A phenylalanine stands out from one helix of the target, a greasy ring with arginines for neighbours. The target is a toxin from Brevundimonas, and its partner here is a 71-residue minibinder. Every structure and outcome below is a prediction, and none has been checked by experiment.

Target sequence: MARLRISKAARADMRAIFRQSAEMFGLSQADAYVADLHSAFDLIATFPQSGRESRKTEPPVRILPRKAHIILYASDDQGVLILRVRHAREDWLNDPLGHTADTGGEP

Starting binder: QPVPEEYEMTPAYARRELRRVFPPRVVREVERVARRRRGLLELLDYIREELGYSDDAIDVAFDYFYMAAAQ

Folding the sequences together gives this model.
């Protein structure tokens, strides 16, 4: 089993996911959802090549979809580092029309 | 990208953080809840509402609960 580590950013992502899930679906469902994400981390540590490699970054990251989220991680000879856990469609929470994915401009 | 701060996802690291943040009585309650795999919501409410701990401390207990499940 490869060594499993998590970045500070991904840890914050997990806390935000729990809070959002609890607000939308209740604490019981949020607990089960976060537990499932941790199960996916364990799967990645067991099979580090499960996620597809993205060539859009240097160094490359791997991407594994899990339910409503995408787990971004790196795999190297020291193990697995969970880099981010992003909502596959964050616009569902903040922009039902799908406009929050626009680049850069906030205003 | 990132940069530096990485945290180990092991029960040992999570336990060390827990013991650094909380007094022994609270640590024992968190460890009990994690072993039983239930009562997380009640525990987080207790730590925040009755004991007055910050969100950062809540996250330490939160992380431990799920890291202990990874055994």
């Amino acid at each position: 089993m490869a060594r499993l580590r998590i970045s500070k950013a991904a840890r914050a992502d997990m806390r935000a996911i729990f809070r959002q899930s609890a607000e939308m679906f209740g604490l019981s469902q949020a607990d089960a959802y976060v537990a499932d994400l941790h199960s996916a981390f364990d799967l990645i540590a067991t099979f580090p090549q499960s996620g597809r490699e993205s060539r859009k970054t240097e160094p490359p990251v791997r991407i594994l979809p899990r339910k409503a989220h995408i787990i971004l991680y790196a795999s190297d000879d020291q193990g697995v580092l969970i880099l981010r856990v992003r909502h596959a469609r964050e616009d569902w929470l903040n922009d039902p029309l799908g406009h929050t994915a626009d680049t850069g401009g906030e205003p | 990208q990132p940069v530096p701060e990485e945290y180990e996802m092991t029960p040992a690291y999570a336990r060390r953080e827990l013991r650094r943040v909380f007094p022994p009585r609270v640590v024992r309650e968190v460890e009990r809840v994690a072993r039983r795999r239930r009562g997380l919501l009640e525990l987080l409410d207790y730590i925040r509402e009755e004991l007055g701990y910050s969100d950062d401390a809540i996250d330490v207990a939160f992380d431990y609960f799920y890291m202990a499940a990874a055994q």

Each candidate is made from the working design, meaning the best binder so far, and is compared with it. Mutated positions always belong to the binder.

We begin with Y to F at position 7, in the binder's strand. The starting design cannot be placed reliably on the target, so the tyrosine's partners are unknown. This candidate is predicted to be a far better binder, and it becomes the working design. Binder F7 forms a backbone hydrogen bond with target I6 and lies against target I6, S7, K8 and R11. Plausibly, a ring without a hydroxyl is easier to bury here.

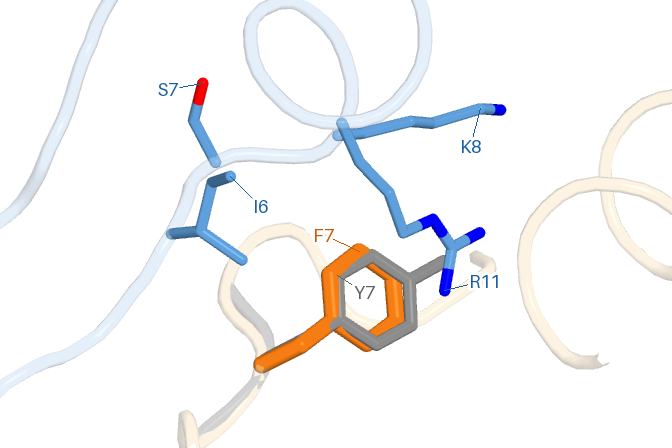
Y to F at position 7, with the old side chain in gray, the new one in orange, and target I6, S7, K8 and R11 in blue. Dashes in these pictures mark polar contacts in a single prediction; some don't hold up in repeat predictions, and the text doesn't count them.

Next comes M to L at position 9, where the loop methionine pairs its backbone with target L4 and touches target L4, R5, I6 and F41. Predicted binding deteriorates sharply, so methionine stays. Leucine keeps the backbone bond but misses target R5, and binder F7 no longer rests on target I6. A branched side chain may fit less easily than a flexible one.

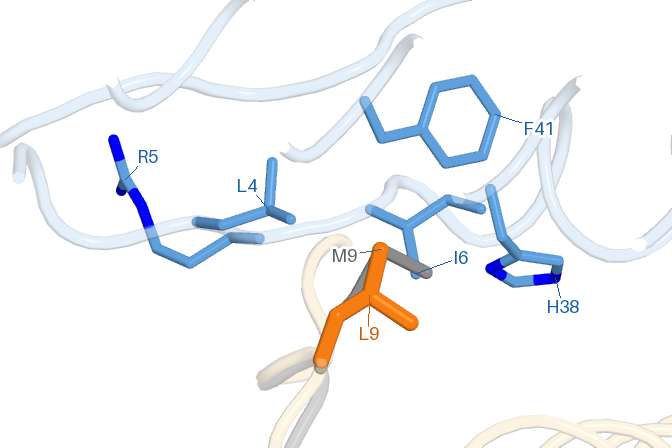
M to L at position 9, beside target L4, R5, I6, H38 and F41.

Consider I to V at position 58, where the isoleucine, in the binder's fourth helix, leans on target R15. The mutation is predicted to strengthen binding and is carried forward. Valine keeps that contact, while binder Y66 trades target F18 for A35. Removing a methyl group may let the helix settle differently.

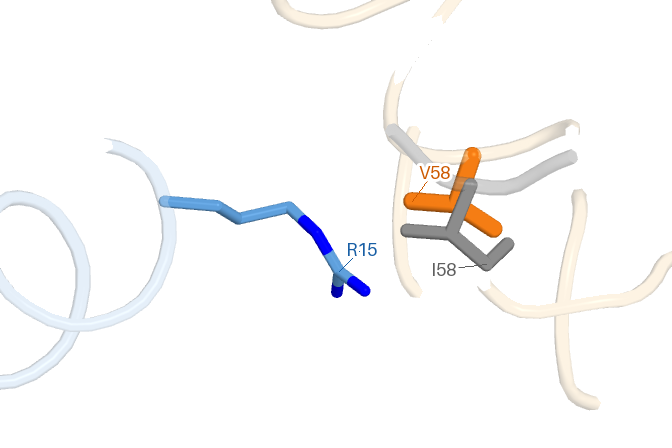
I to V at position 58, beside target R15.

With valine in place, we revisit M to L at position 9, where methionine still meets target L4, R5, I6 and F41. This candidate is predicted to bind less strongly and is set aside. Leucine again holds the backbone bond and loses target R5, which suggests that methionine's reach is useful in this setting.

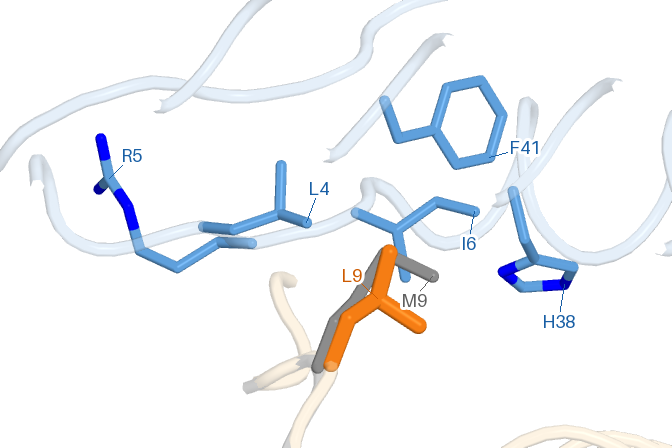
M to L at position 9, among target L4, R5, I6, H38 and F41.

Now take three mutations together: E to Y at position 6, L to I at position 41 and D to E at position 55. Binder E6 forms a salt bridge with target R5 and touches target L81, binder L41 meets target F18 and L27, and binder D55 bridges to target R15. The candidate is expected to bind about equally well, and the working design stands.

Tyrosine replaces its position's salt bridge with packing, isoleucine adds target A22, and the longer acid still pairs with target R15. The changes may each be harmless, or they may offset one another.

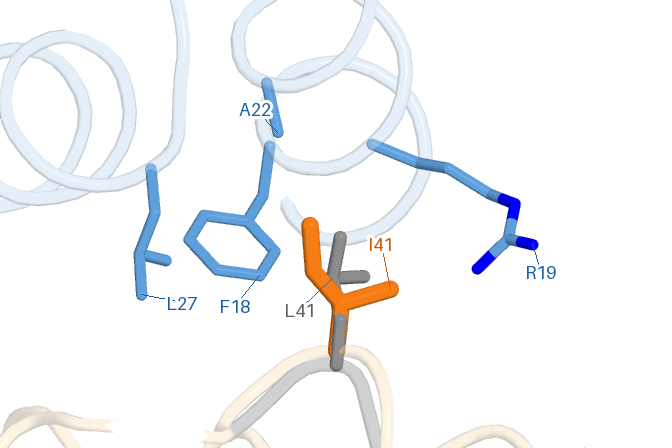
L to I at position 41, beside target F18, R19, A22 and L27.

M to Y at position 9 puts a ring where methionine contacts target L4, R5, I6 and F41. Versus the working design, this is modelled as a much weaker binder, and it is dropped. Tyrosine keeps those partners and adds a hydrogen bond to target H38, but binder M67 loses that histidine and binder Y66 loses target A35. The ring may crowd its neighbours, so a new hydrogen bond need not be a net gain.

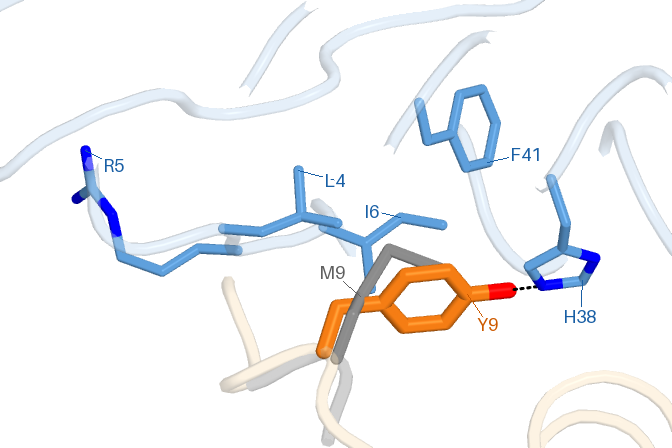
M to Y at position 9, beside target L4, R5, I6, H38 and F41.

Another candidate combines L to A at position 40, L to E at position 41 and F to L at position 62. All three original residues touch target F18; binder L41 also reaches target L27, and binder F62 target M14 and R15. The result is expected to be a far poorer binder and is not kept. No dependable complex emerges. Shrinking two hydrophobic side chains and charging another presumably spoils the cover over target F18, though no single mutation can be blamed.

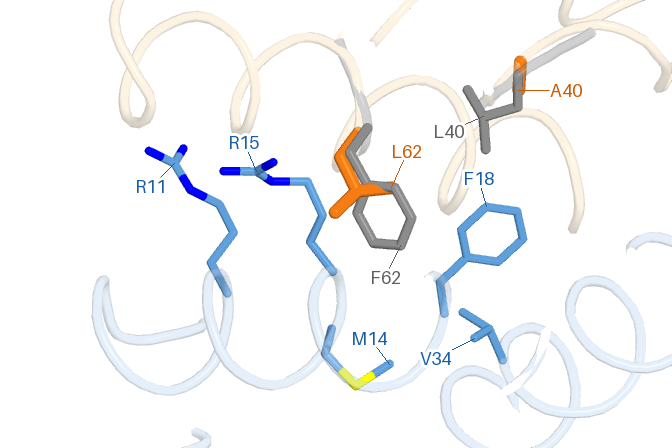
F to L at position 62 and L to A at position 40, laid onto the earlier pose, with target R11, M14, R15, F18 and V34.

F to N at position 65 replaces a fourth-helix ring that only grazes target D31. Modelled binding deteriorates greatly, and phenylalanine is retained. The candidate has no trustworthy placement, which so slight a contact does not explain. Perhaps the ring supports the binder's own fold, or asparagine, a poor helix former, unsettles it.

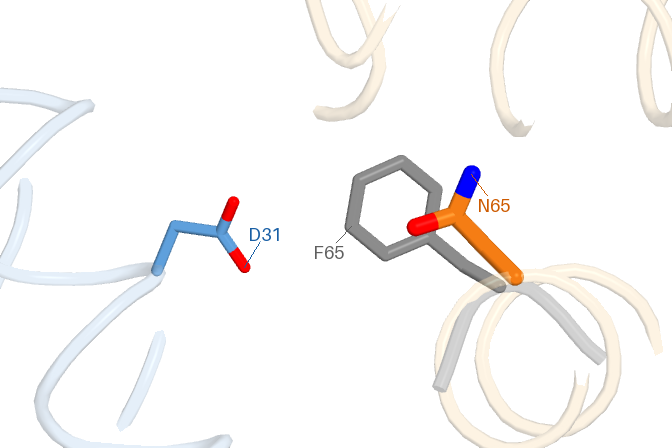
F to N at position 65, laid onto the earlier pose, with target D31.

In the strand, E to L at position 8 changes a glutamate that lightly brushes target R3, L4 and R5. It is predicted to weaken binding severely and is discarded. The binder's position on the target becomes uncertain. An acid near two arginines may supply an attraction that its light contacts understate.

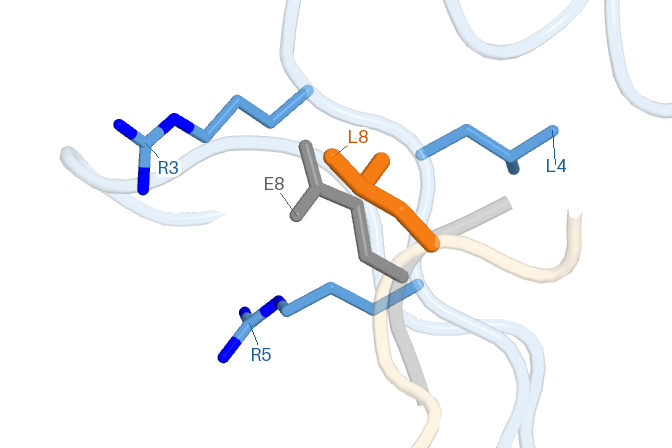
E to L at position 8, beside target R3, L4 and R5.

M to T at position 67 alters a fourth-helix residue resting on target H38. This variant is expected to bind less strongly, so methionine remains. Threonine scarcely reaches the histidine, and its short, branched side chain seems unable to provide the same packing.

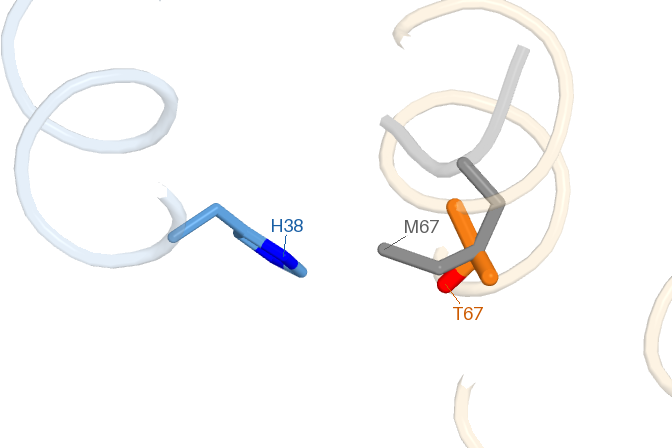
M to T at position 67, beside target H38.

R to H at position 37 concerns a loop arginine that forms a salt bridge with target D31. As a variant of the working design, it is computed to be a much weaker binder and is left behind. Histidine makes only glancing contact with the aspartate. Being shorter and mostly uncharged, it probably cannot stand in for arginine in an ion pair.

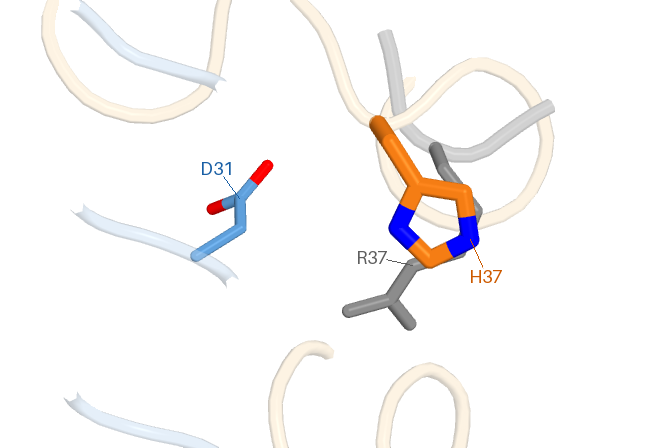
R to H at position 37, beside target D31.

Now combine E to S at position 5, D to E at position 56 and Y to F at position 66. Both acids form salt bridges with target K8, and binder E5 also bonds to its backbone. Binder Y66 hydrogen-bonds to target D31 and lies along target V34, A35 and H38. This candidate is predicted to be by far the weaker binder, and the working design holds.

The binder shifts, both salt bridges vanish, and the ring moves from target D31 toward target I6, M14 and F41. These polar links may keep the binder in register, but their separate contributions are unresolved.

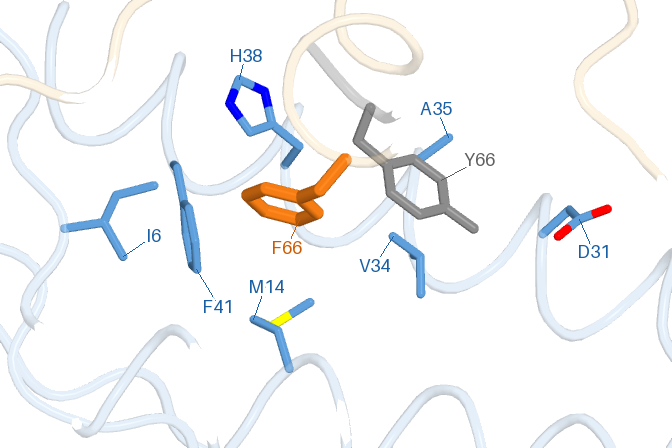
Y to F at position 66, with target I6, M14, D31, V34, A35, H38 and F41.

F to Y at position 7 restores the starting residue where phenylalanine touches target I6, S7, K8 and R11. This is modelled as a poorer binder, so phenylalanine stays. Tyrosine makes the same contacts, although binder D59 loses its salt bridge to target R11 and binder Y66 leaves target A35. The ring's own contacts do not explain the difference; a cost of burying the hydroxyl would fit both comparisons.

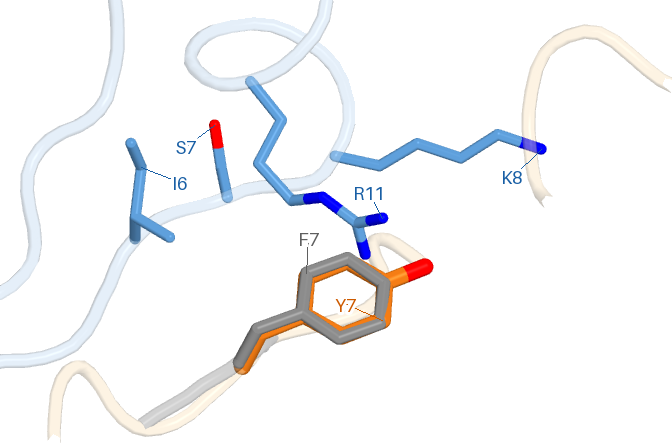
F to Y at position 7, beside target I6, S7, K8 and R11.

Take E to A at position 8, L to Y at position 41 and M to G at position 67. The glutamate skims target R3, L4 and R5, the leucine meets target F18 and L27, and the methionine meets target H38. Predicted binding falls steeply, and none is adopted. The binder docks differently, with positions 8 and 67 out of steady contact and the tyrosine against target M14, R15, F18, V34 and H38. Trimming two side chains while enlarging another may undermine the original arrangement.

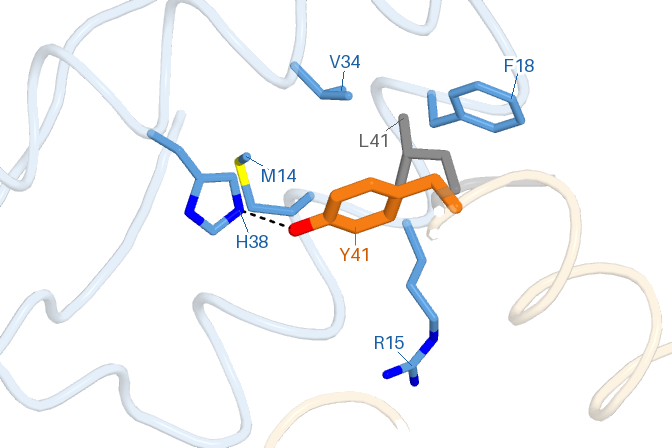
L to Y at position 41, with the old binder laid onto the new pose, near target M14, R15, F18, V34 and H38.

D to I at position 63 replaces a fourth-helix aspartate that touches target R11 and pairs with its charge. The mutation is predicted to strengthen binding and joins the working design. Isoleucine still lies against target R11, which loses its salt bridges to binder positions 59 and 63. The backbones of binder V3 and P4 gain hydrogen bonds to target K8 and R11, respectively. Arginine has a long hydrocarbon stem, and this one may prefer a hydrophobic neighbour to another acid.

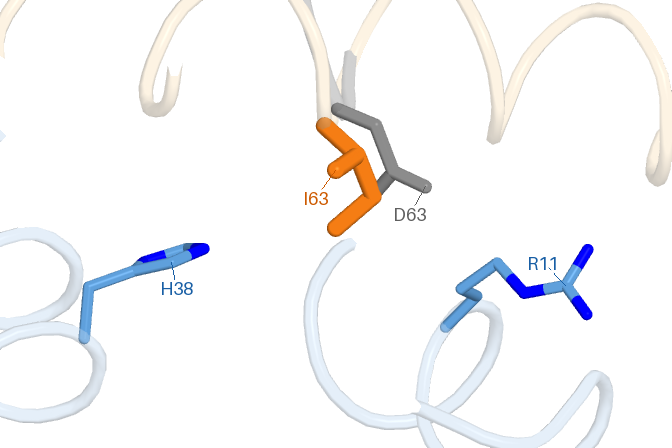
D to I at position 63, with target R11 and H38.

Next we group M to L at position 9, F to Y at position 65 and A to K at position 70. The methionine contacts target L4, R5, I6 and F41, the phenylalanine just reaches target D31, and the alanine has no steady partner. This candidate is predicted to bind more strongly, and all three mutations are kept.

Lysine forms a salt bridge with target D42, leucine exchanges target R5 for H38, and tyrosine remains marginal. The new ion pair is a tempting explanation, since leucine alone fared worse earlier, but the background has changed and no candidate isolates the lysine.

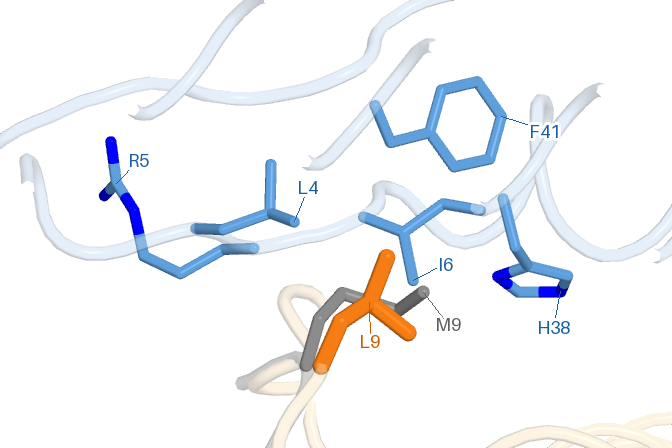
M to L at position 9, with target L4, R5, I6, H38 and F41.

F to M at position 7 removes a ring that now rests on target R11, while its backbone pairs with target I6. The candidate is modelled as about equally effective, and the working design is unchanged. Methionine preserves both interactions, suggesting that hydrophobic bulk matters more here than aromaticity.

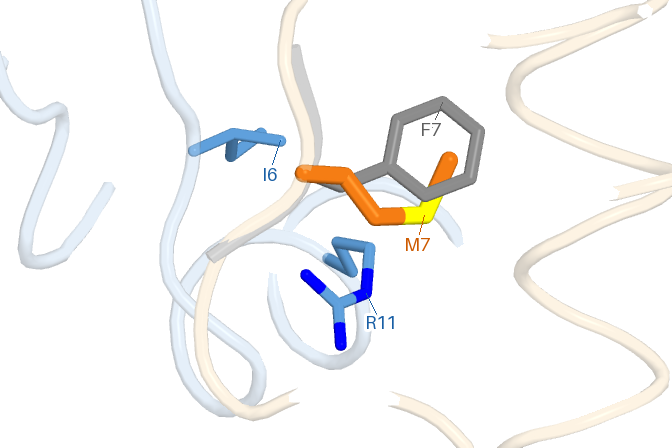
F to M at position 7, beside target I6 and R11.

D to W at position 59 changes an aspartate that lies against target R11 and R15 and forms a salt bridge with the latter. Versus the working design, this is computed to be a far weaker binder, and it is rejected. It cannot be docked with confidence. Tryptophan removes the charge and may be too large for the space beside the arginines.

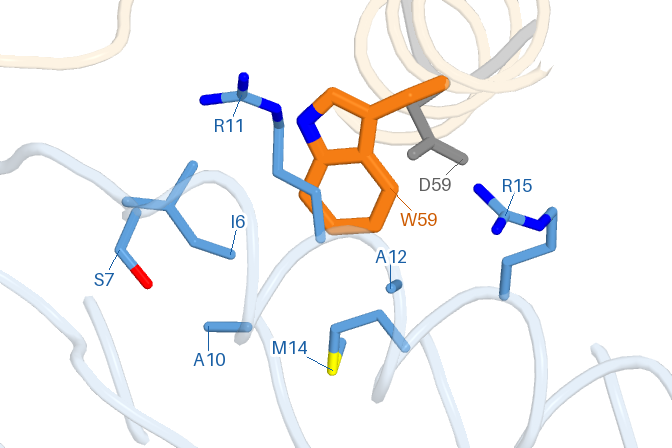
D to W at position 59, laid onto the earlier pose, with target residues including R11, M14 and R15.

The best design overall carries F7, L9, V58, I63, Y65 and K70, and it is predicted to bind far better than the start, with a confidently modelled interface.

Final binder: QPVPEEFELTPAYARRELRRVFPPRVVREVERVARRRRGLLELLDYIREELGYSDDAVDVAFIYYYMAAKQ

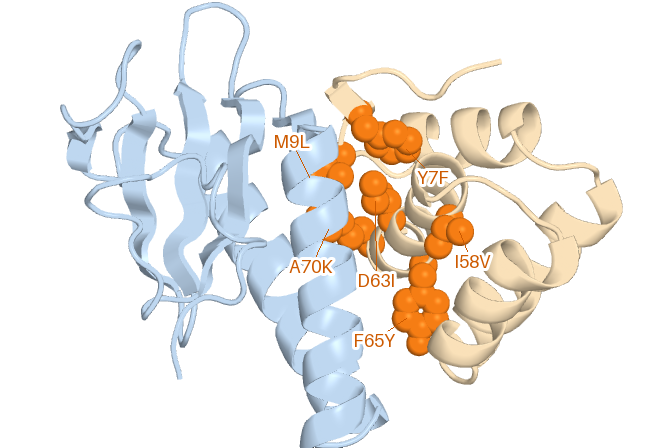
The whole final complex, with the target in pale blue, the binder in pale orange, and side chains that differ from the start as orange spheres.

What does this target want? The predictions favor backbone pairing from binder positions 5, 7 and 9 to target K8, I6 and L4. Position 7 suits phenylalanine or methionine, and position 9 suits methionine, or leucine in the final combination. They also favor hydrophobic residues at 40, 41 and 62 around target F18, valine at 58, isoleucine at 63, and tyrosine at 66 with methionine at 67 along target H38.

Around this core, the favored designs match charges: acids at binder positions 8, 55, 56 and 59 face target R3, K8 and R15, while lysine at 70 faces target D42. Arginine at 37 is preferred to histidine, although its bridge to target D31 is not seen in the final interface. The predictions argue against tyrosine at 7 or 9, tryptophan at 59, asparagine at 65 and stripping the hydrophobic cover from target F18. They also caution against treating a lightly contacting residue as free to change.